# Substitutions in a minibinder against 3-hydroxyacyl-CoA dehydrogenase

The target is 3-hydroxyacyl-CoA dehydrogenase from Micrococcaceae.

Target sequence: MRALARTIAQAAVEVLAGTRPVQQLSRTLDPGCLAALQHRAALTRAHAASVQGGQSRLHRSPMVRSVHLCAVTDGVYEASLVVSEELRSRAVAMRLEGNNGAWKVTALEIG

Starting binder sequence: MNILIFIHKLGDSVHVILYDPEEDKTLVLILRKIDKNGKPVYKAPGISSDVDNEEEYLQIAIERAPPYIREALEEVKRRLSQ

In silico complex, binder last:
């Protein structure tokens, strides 16, 4: 579970940074989380374009610094992670729900 | 000392993440009002308290926290009451 949370958190931060297509998370995020992440990534891109005219980004991979996992009940986990980027640290919180051996993110917050 | 504060609402849970980038240390508090059994779930390292009131739990966490974390927890309390 911890490894899955790490992978999702890193990938989600990469989507916001513009270095990972959101569709790579379509199997792990529920449709609501996927749509929200896609919308936020589009807003971030639009803001950057309006301020600086759309700069190309050189980007180093985000690094997960910590993972805190909590079992809420049978088949439900919540995780809080710190992810470092070149110029900032972000926190990621997620809820993971298991169904028929598959785990999906049903809530996702990125700071 | 620069402690980064993140507060995330996940449905009926609030995750409070305190991160010290100099020491690479994280403290996480999970403030859940009601679990499926009708009990609050409050978790923090080194804080052993069985209270069912979020405000009381935060006050206990502040009182028992190491001094360098305590100011950040007071700020969390202020933000959660806004």
């Amino acid at each position: 579970m911890r490894a899955l949370a790490r992978t999702i958190a890193q990938a989600a931060v990469e989507v916001l940074a513009g270095t990972r297509p959101v569709q790579q998370l379509s199997r792990t995020l529920d449709p609501g989380c996927l749509a929200a992440l896609q919308h936020r990534a589009a807003l971030t891109r639009a803001h950057a374009a309006s301020v600086q005219g759309g700069q190309s980004r050189l980007h180093r991979s985000p690094m997960v610094r910590s993972v805190h996992l909590c079992a809420v009940t049978d088949g439900v986990y919540e995780a809080s992670l710190v992810v470092s980027e070149e110029l900032r640290s972000r926190a990621v919180a997620m809820r993971l729900e298991g169904n028929n051996g598959a785990w999906k993110v049903t809530a996702l917050e990125i700071g | 000392m620069n402690i980064l504060i993140f507060i995330h609402k996940l449905g009926d849970s609030v995750h409070v993440i305190l991160y010290d980038p100099e020491e690479d240390k994280t403290l996480v508090l999970i403030l859940r009002k009601i679990d499926k059994n009708g009990k609050p779930v409050y978790k923090a390292p080194g804080i052993s308290s069985d209270v069912d009131n979020e405000e009381e739990y935060l006050q206990i966490a502040i009182e028992r926290a190491p001094p360098y974390i305590r100011e950040a927890l007071e700020e969390v309390k202020r933000r959660l009451s806004q």

All structures and changes in binding described here are computational predictions, and none has been checked by measurement.

## His8Phe

His8Phe, in the binder's first strand, is predicted to improve binding. Histidine lies against target Ala91, Val92, Ala93 and Glu109 and hydrogen-bonds to the backbone of Gly111. Phenylalanine gives up that bond but keeps the packing and extends it to Ile110 and Gly111, while binder Ile30 loosens from target Cys70. The largely nonpolar patch around the two alanines probably suits a hydrophobic side chain. This mutant becomes the parent sequence.

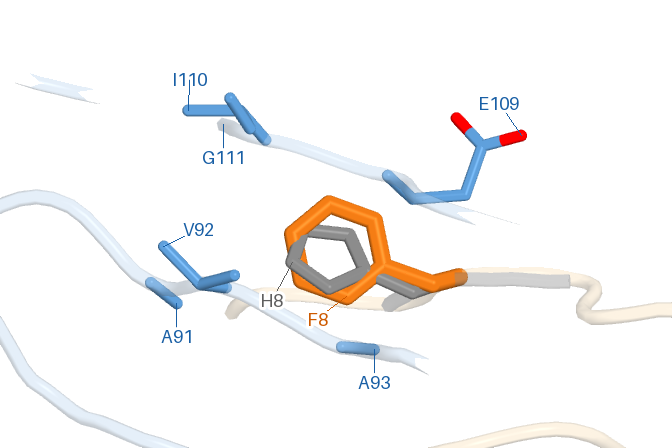
His8Phe, with the old side chain in gray, the new one in orange, and target residues including Ala91, Ala93 and Gly111 in blue. Throughout, dashed lines are the polar contacts of just the one model drawn; some don't hold up in repeat predictions, and the text doesn't count them.

## Val16Ile

Val16Ile, in the second strand, leaves predicted binding about the same. Neither side chain makes lasting contact with the target, and the extra methyl group is not kept.

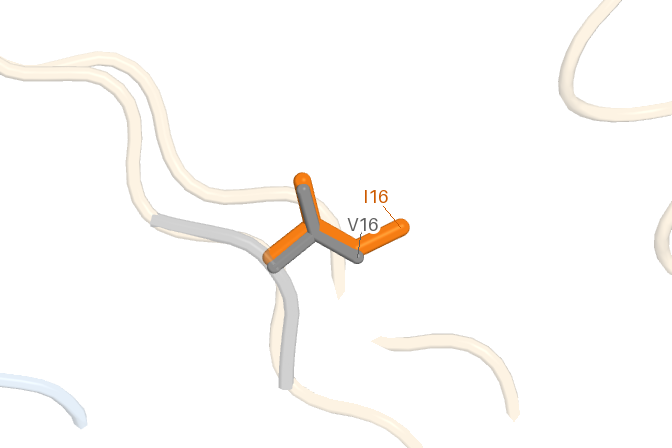
Val16Ile, with no target residue near enough to draw.

## Phe8Asp, Tyr19Trp and Asp24Tyr

Together, Phe8Asp, Tyr19Trp and Asp24Tyr come out far behind in the prediction. The mutant cannot be placed reliably on the target, so its contacts are unknown. Putting a charge on the nonpolar patch under binder position 8 could be costly, as could removing the salt bridge from binder Asp24 to target Arg65 or enlarging the ring beside target Val82 and Ser89.

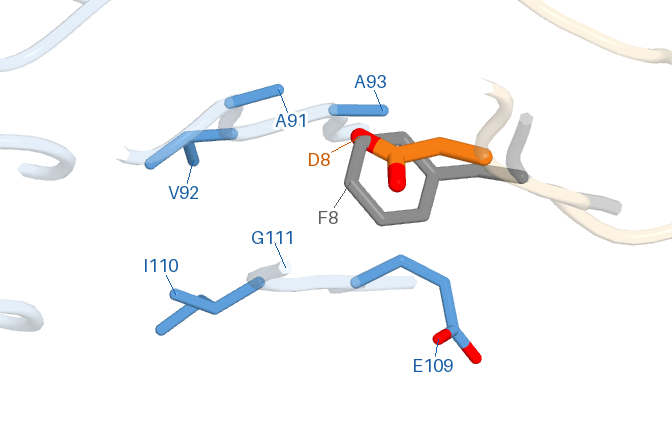
The Phe8Asp site, with target Ala91 to Ala93 and Glu109 to Gly111.

## Phe8His, Lys9Arg, Val16Ile and Ile30Thr

Combining Phe8His, Lys9Arg, Val16Ile and Ile30Thr is predicted to impair binding. Binder His8 keeps most of phenylalanine's neighbors but misses target Gly111, and Thr30 loses isoleucine's faint contact with target Cys70 and Glu78. Contacts at binder positions 9 and 16 are unchanged, so the two more polar side chains are the likelier cause.

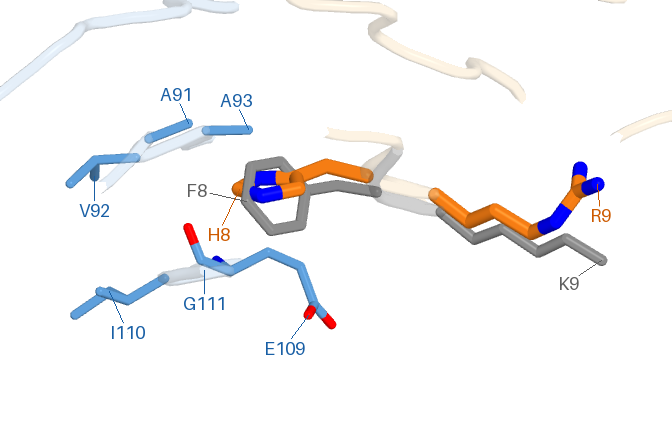
Phe8His and Lys9Arg, with target residues including Ala91, Glu109 and Gly111.

## Phe8Ile, Val16Ile and Ala44Val

The mutant carrying Phe8Ile, Val16Ile and Ala44Val comes out about level in the prediction and is not retained. Binder Ile8 covers only target Ala91, Ala93 and Glu109, while the other two substitutions stay off the interface. Binder Phe6 gains contact with target Ser89, and binder Tyr19 with target Arg65. Hydrophobic character may matter more at position 8 than an aromatic ring.

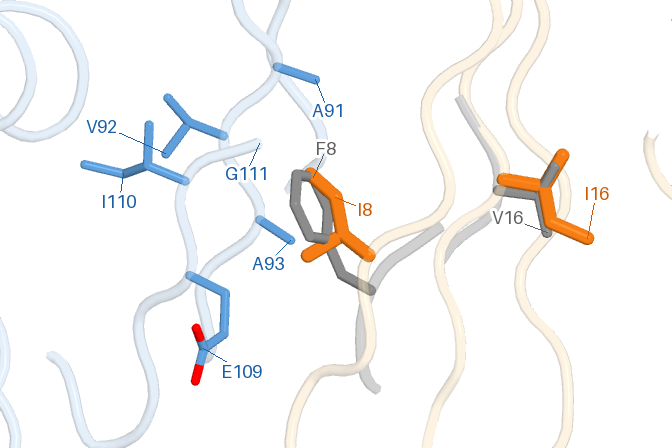
Phe8Ile and Val16Ile, with target residues including Ala91, Ala93 and Glu109.

## Ile5Val and Val51Phe

Ile5Val in the first strand and Val51Phe in a loop are jointly predicted to improve binding. Neither position holds a contact with the target before or after, but binder Ser48 gains a hydrogen bond to target His68. Repacking within the binder may be responsible, though the two contributions cannot be separated. Both substitutions enter the parent sequence.

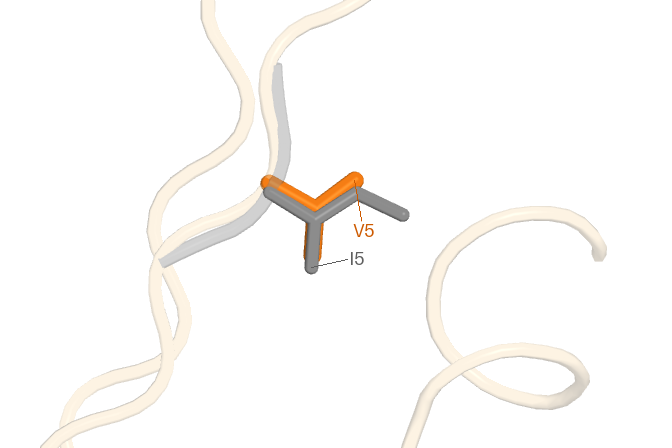
Ile5Val, with no target residue within drawing distance.

## Lys9Tyr

Lys9Tyr comes out behind in the prediction. Both side chains only graze target Glu109 from the first strand. Elsewhere, binder Phe8 and Thr26 gain packing with target Val92 and Val82, respectively, and binder Ser48 loses its hydrogen bond. These mixed changes offer no clear explanation.

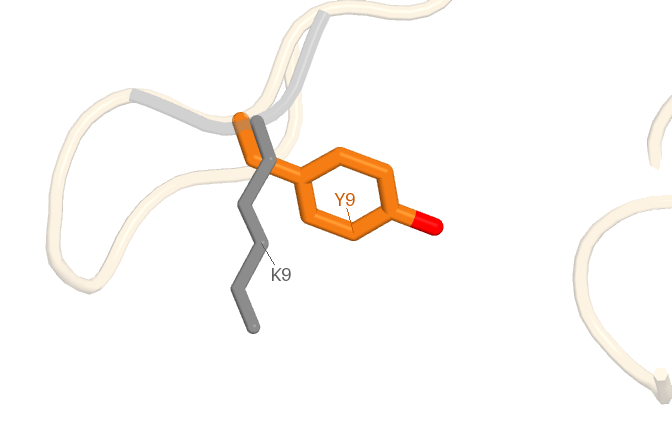
Lys9Tyr, with no target residue close enough to show.

## Val5Ile, Phe8His, Phe51Val and Val76Ala

Val5Ile, Phe8His, Phe51Val and Val76Ala are predicted to impair binding greatly. This mutant is the starting binder plus Val76Ala, which sits off the interface in the second helix. Binder His8 again bonds to the backbone of target Gly111, while binder Ser48 lets go of target His68. Undoing the earlier gains plausibly explains much of the drop.

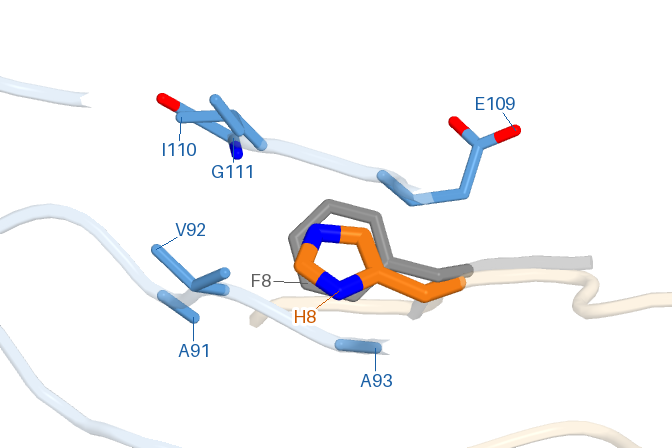
Phe8His beside target Ala91 to Ala93 and Glu109 to Gly111.

## Phe8His, Lys9Arg, Ser13Phe and His15Asn

With Phe8His, Lys9Arg, Ser13Phe and His15Asn, the binder falls far behind in the prediction, and no dependable bound arrangement emerges. In the parent sequence, Ser13 and His15 on the second strand both hydrogen-bond to target Glu78, and His15 also bonds to target Ser80. Disturbing this polar group while making position 8 less hydrophobic may remove too much at once.

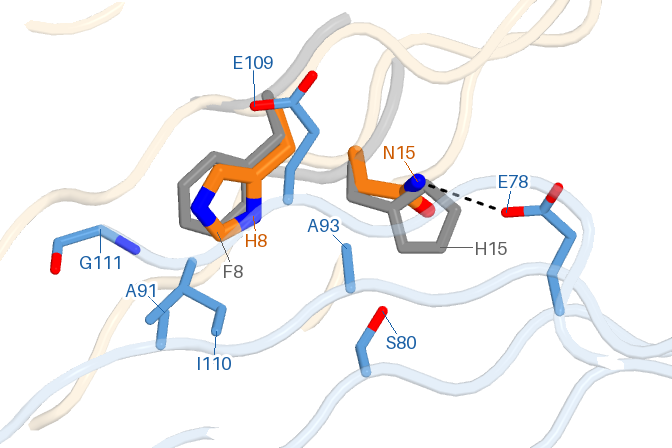
The Phe8His and His15Asn sites, with target residues including Glu78, Ser80 and Ala93.

## His15Gln

His15Gln alone is predicted to impair binding. Glutamine keeps the hydrogen bond to target Ser80 but loses the one to Glu78, along with histidine's packing against Glu78, Ala79 and Ala93. Binder Ser48 also loses its bond. A flexible polar side chain may recover too little here to pay for being shielded from water.

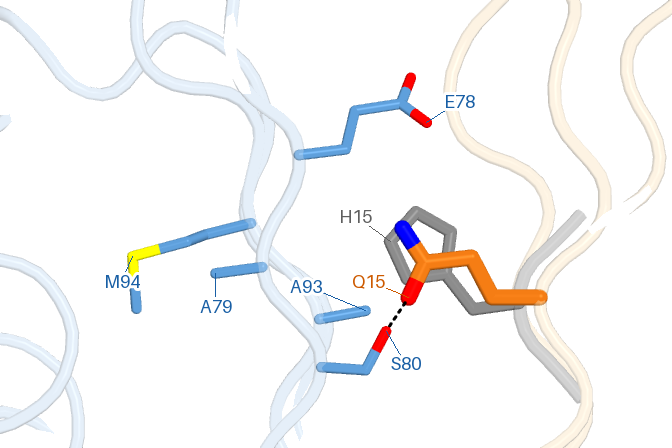
His15Gln, with target Glu78, Ala79, Ser80, Ala93 and Met94.

## Leu10Phe, Ser13Arg, Asp24Tyr and Arg32Lys

Leu10Phe, Ser13Arg, Asp24Tyr and Arg32Lys come out far behind in the prediction. Binder Phe10 adds target Glu78 and Arg95 to leucine's contacts, and binder Arg13 forms a salt bridge with Glu78. On the binder's third strand, however, Tyr24 rests against target Arg65 without pairing with its charge, and Lys32 loses arginine's hold on target Val72 and Glu78. The new contacts apparently fail to offset those losses.

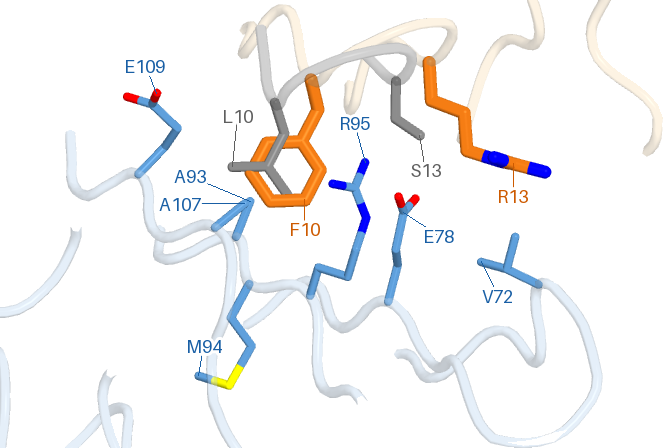
Leu10Phe and Ser13Arg, with target residues including Val72, Glu78 and Arg95.

## Phe6Glu, Leu10Ala, Asp24Pro and Arg32Lys

The set Phe6Glu, Leu10Ala, Asp24Pro and Arg32Lys is predicted to impair binding severely. Binder Glu6 loses target Arg90, and binder Ala10 reaches only target Ala93, leaving Met94, Ala107 and Glu109. The salt bridges to target Arg65 and Glu78 disappear and the binder shifts position. Lost packing and charge pairing probably both contribute, and proline may also distort the third strand.

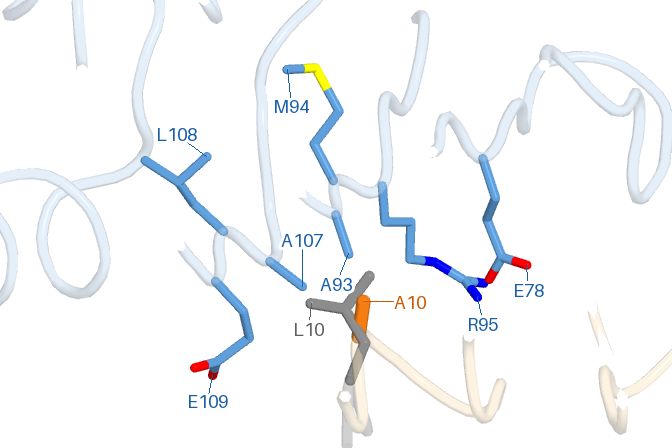
Leu10Ala, with target residues including Ala93, Met94, Ala107 and Glu109.

## Ile30Leu

Ile30Leu, in the third strand, comes out behind in the prediction. The side chain trades contact with target Glu78 for Cys70, and binder Ser48 loses its bond to target His68. Isoleucine branches close to the backbone and generally favors strands more than leucine does, which may account for the difference.

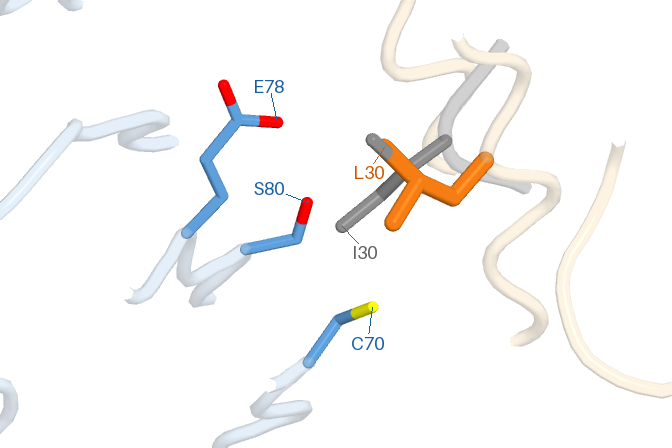
Ile30Leu, with target Cys70, Glu78 and Ser80.

## Phe6Trp, Lys9Arg and Val14Leu

Phe6Trp, Lys9Arg and Val14Leu together are predicted to improve binding. Binder Trp6, in the first strand, keeps target Arg90 and Ala91 and extends to Ser89. Binder Arg9 still just brushes target Glu109, and binder Leu14 stays off the interface. Binder Phe8, Thr26 and Pro45 gain packing with target Val92, Ser66 and Cys70, respectively.

The larger ring is a plausible contributor, although it is not tested alone. The gain comes despite losing the binder's Arg32 salt bridge and Ser48 hydrogen bond, so neither appears essential. All three substitutions join the parent sequence.

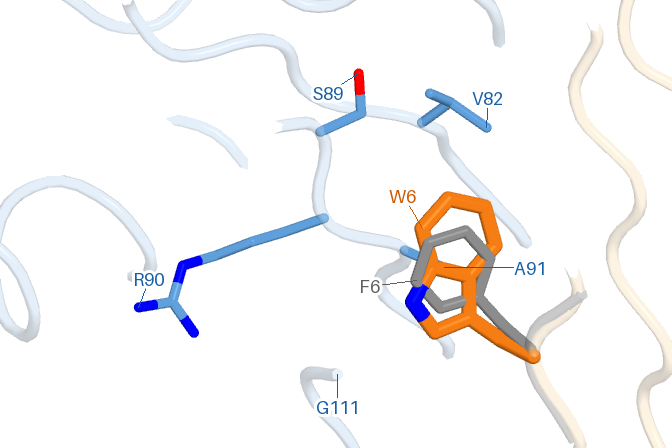
Phe6Trp, with target Val82, Ser89, Arg90, Ala91 and Gly111.

## Arg9Met, Asp12Pro, Ile17Asn and Arg32Met

The mutant with Arg9Met, Asp12Pro, Ile17Asn and Arg32Met lands far behind in the prediction. Of these positions, only 17 changes its contacts appreciably. Isoleucine lies against target Ser80 and Ala91, whereas asparagine keeps Ala91 and hydrogen-bonds to Ser80 and the Leu81 backbone. Meanwhile, binder His15 and Thr26 lose their bonds to target Ser80 and Ser66. Burying an amide may cost more than its bonds return, though proline could also strain the binder's loop.

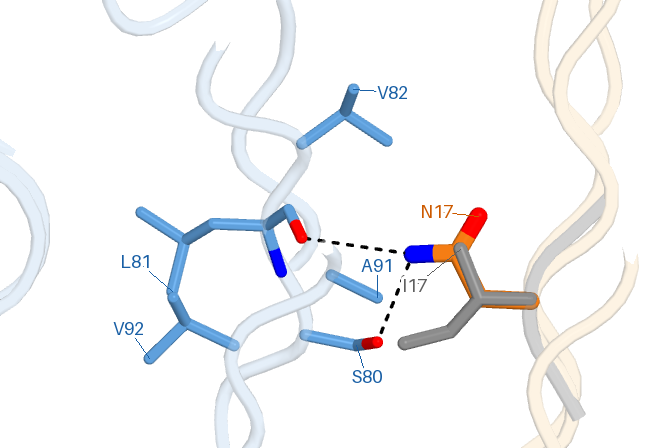
Ile17Asn, with target residues including Ser80, Leu81 and Ala91.

## Val5Phe, Trp6Phe, Phe8His and Arg9Lys

Val5Phe, Trp6Phe, Phe8His and Arg9Lys are predicted to impair binding by a wide margin. Binder Phe6 no longer reaches target Ser89, and binder His8 gives up target Val92 and Gly111 while bonding to the Ala91 backbone. Reduced hydrophobic coverage by the first strand is a likely cause, and bulky Phe5 may also crowd the binder's own fold.

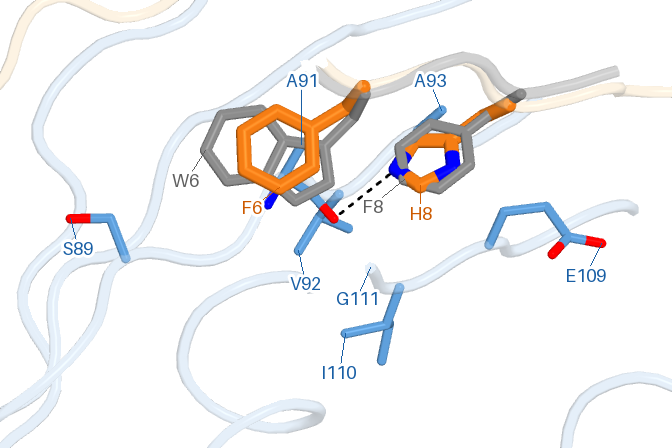
Phe8His and Trp6Phe, with target residues including Ser89, Ala91, Val92 and Gly111.

## Asp52Glu

Asp52Glu, in a binder loop, comes out far behind in the prediction. Neither acid engages the target steadily. Binder Pro45 leaves target Cys70, and binder Arg32 regains its salt bridge with target Glu78. The contacts do not explain so large an effect.

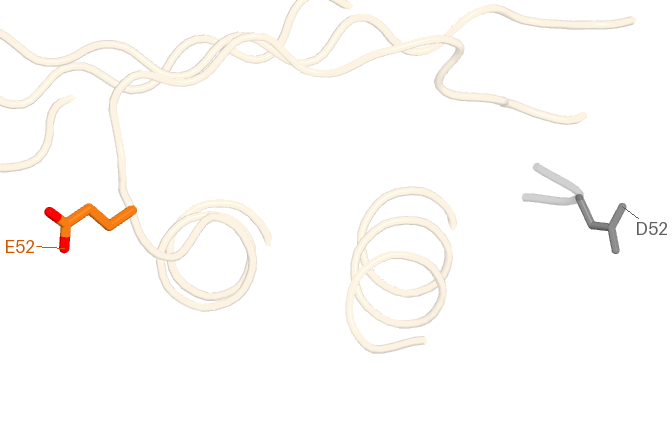
Asp52Glu, with the old binder overlaid on the new pose and no target residue near enough to draw.

## Ile30Leu in the Trp6 background

Ile30Leu, now made in the parent sequence containing Trp6, is predicted to impair binding greatly. Isoleucine skims target His68, Cys70 and Glu78, whereas leucine settles against Cys70. Binder Pro45 loses its own contact with that cysteine, and the Arg32 salt bridge returns. Leucine thus trails in both backgrounds, consistent with a strand preference for isoleucine, although the size of the drop is unexplained.

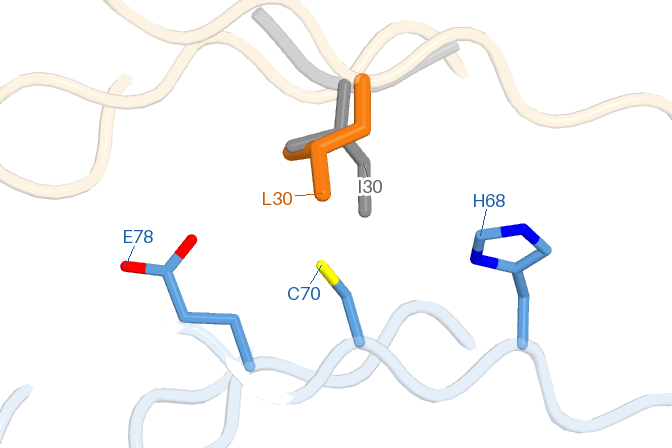
Ile30Leu, with target His68, Cys70 and Glu78.

## His15Ile, Val16Ile, Asp35Val and Ile69Leu

His15Ile, Val16Ile, Asp35Val and Ile69Leu come out ahead in the prediction and are all kept. Binder Ile15 gives up histidine's hydrogen bonds and only lightly meets target Glu78, Ser80 and Ala93. The other three positions have no persistent target contact. Binder Trp6 and Ile30 gain packing with target Gly111 and Cys70, binder Arg32 pairs with target Glu78 again, and binder Phe8 loses target Val92.

Unlike glutamine, isoleucine at position 15 has no polar group to satisfy, and the new branched residues may stabilize the strands. No single substitution can be credited, although Val16Ile alone is neutral in an earlier background.

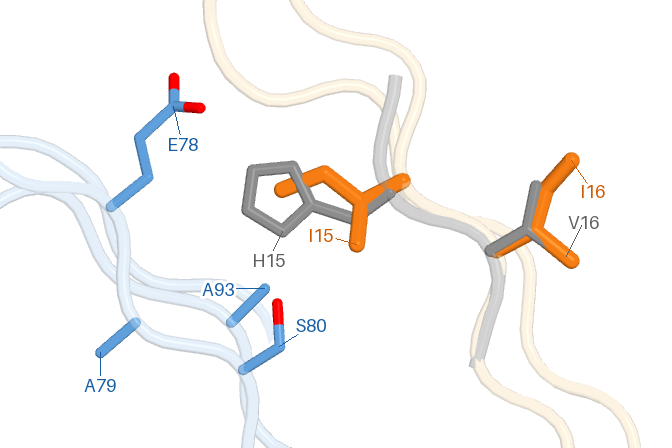
His15Ile and Val16Ile, with target Glu78, Ala79, Ser80 and Ala93.

## The resulting binder and the target's preferences

This last mutant is the best overall and is predicted to bind far better than the starting design. It carries Ile5Val, Phe6Trp, His8Phe, Lys9Arg, Val14Leu, His15Ile, Val16Ile, Asp35Val, Val51Phe and Ile69Leu.

Final binder sequence: MNILVWIFRLGDSLIIILYDPEEDKTLVLILRKIVKNGKPVYKAPGISSDFDNEEEYLQIAIERAPPYLREALEEVKRRLSQ

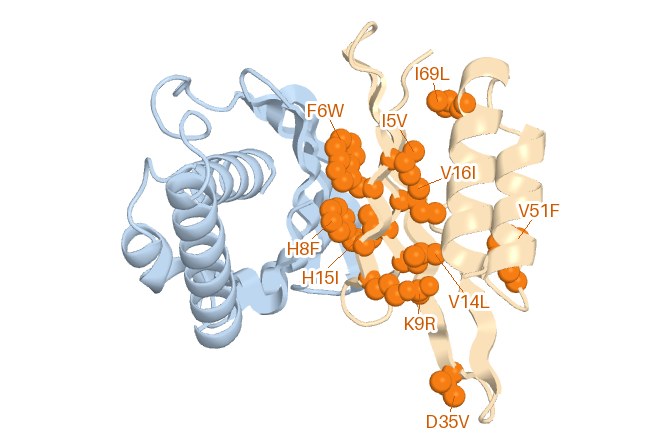
The final complex, with the target in pale blue, the binder in pale orange and side chains that differ from the start as orange spheres.

The predictions favor large hydrophobic side chains along the binder's first strand: Trp6 against target Ser89 to Ala91, Phe8 across target Ala91, Ala93 and Glu109 to Gly111, and Leu10 over target Ala93 to Arg95 and Ala107 to Glu109. Position 8 has the most direct support. Binder Ile17, Tyr19, Val28, Ile30 and Pro45 extend the packing across target Ser80, Val82, His68 and Cys70.

The favored design also keeps polar partners for the target's polar residues: binder Asp24 for Arg65, binder Thr26 for Ser66, and binder Ser13 and Arg32 for Glu78. Position 15 can do without hydrogen bonds, at least as isoleucine with its accompanying substitutions.

The predictions disfavor histidine at binder position 8, tyrosine at 9, glutamine at 15, leucine at 30 and glutamate at 52. Less certainly, because the evidence comes from combined mutants, they disfavor acids at 6 and 8, alanine at 10, asparagine at 17 and removal of Asp24. Added hydrogen bonds are no guarantee of a predicted gain, and positions away from the interface can move the result in either direction.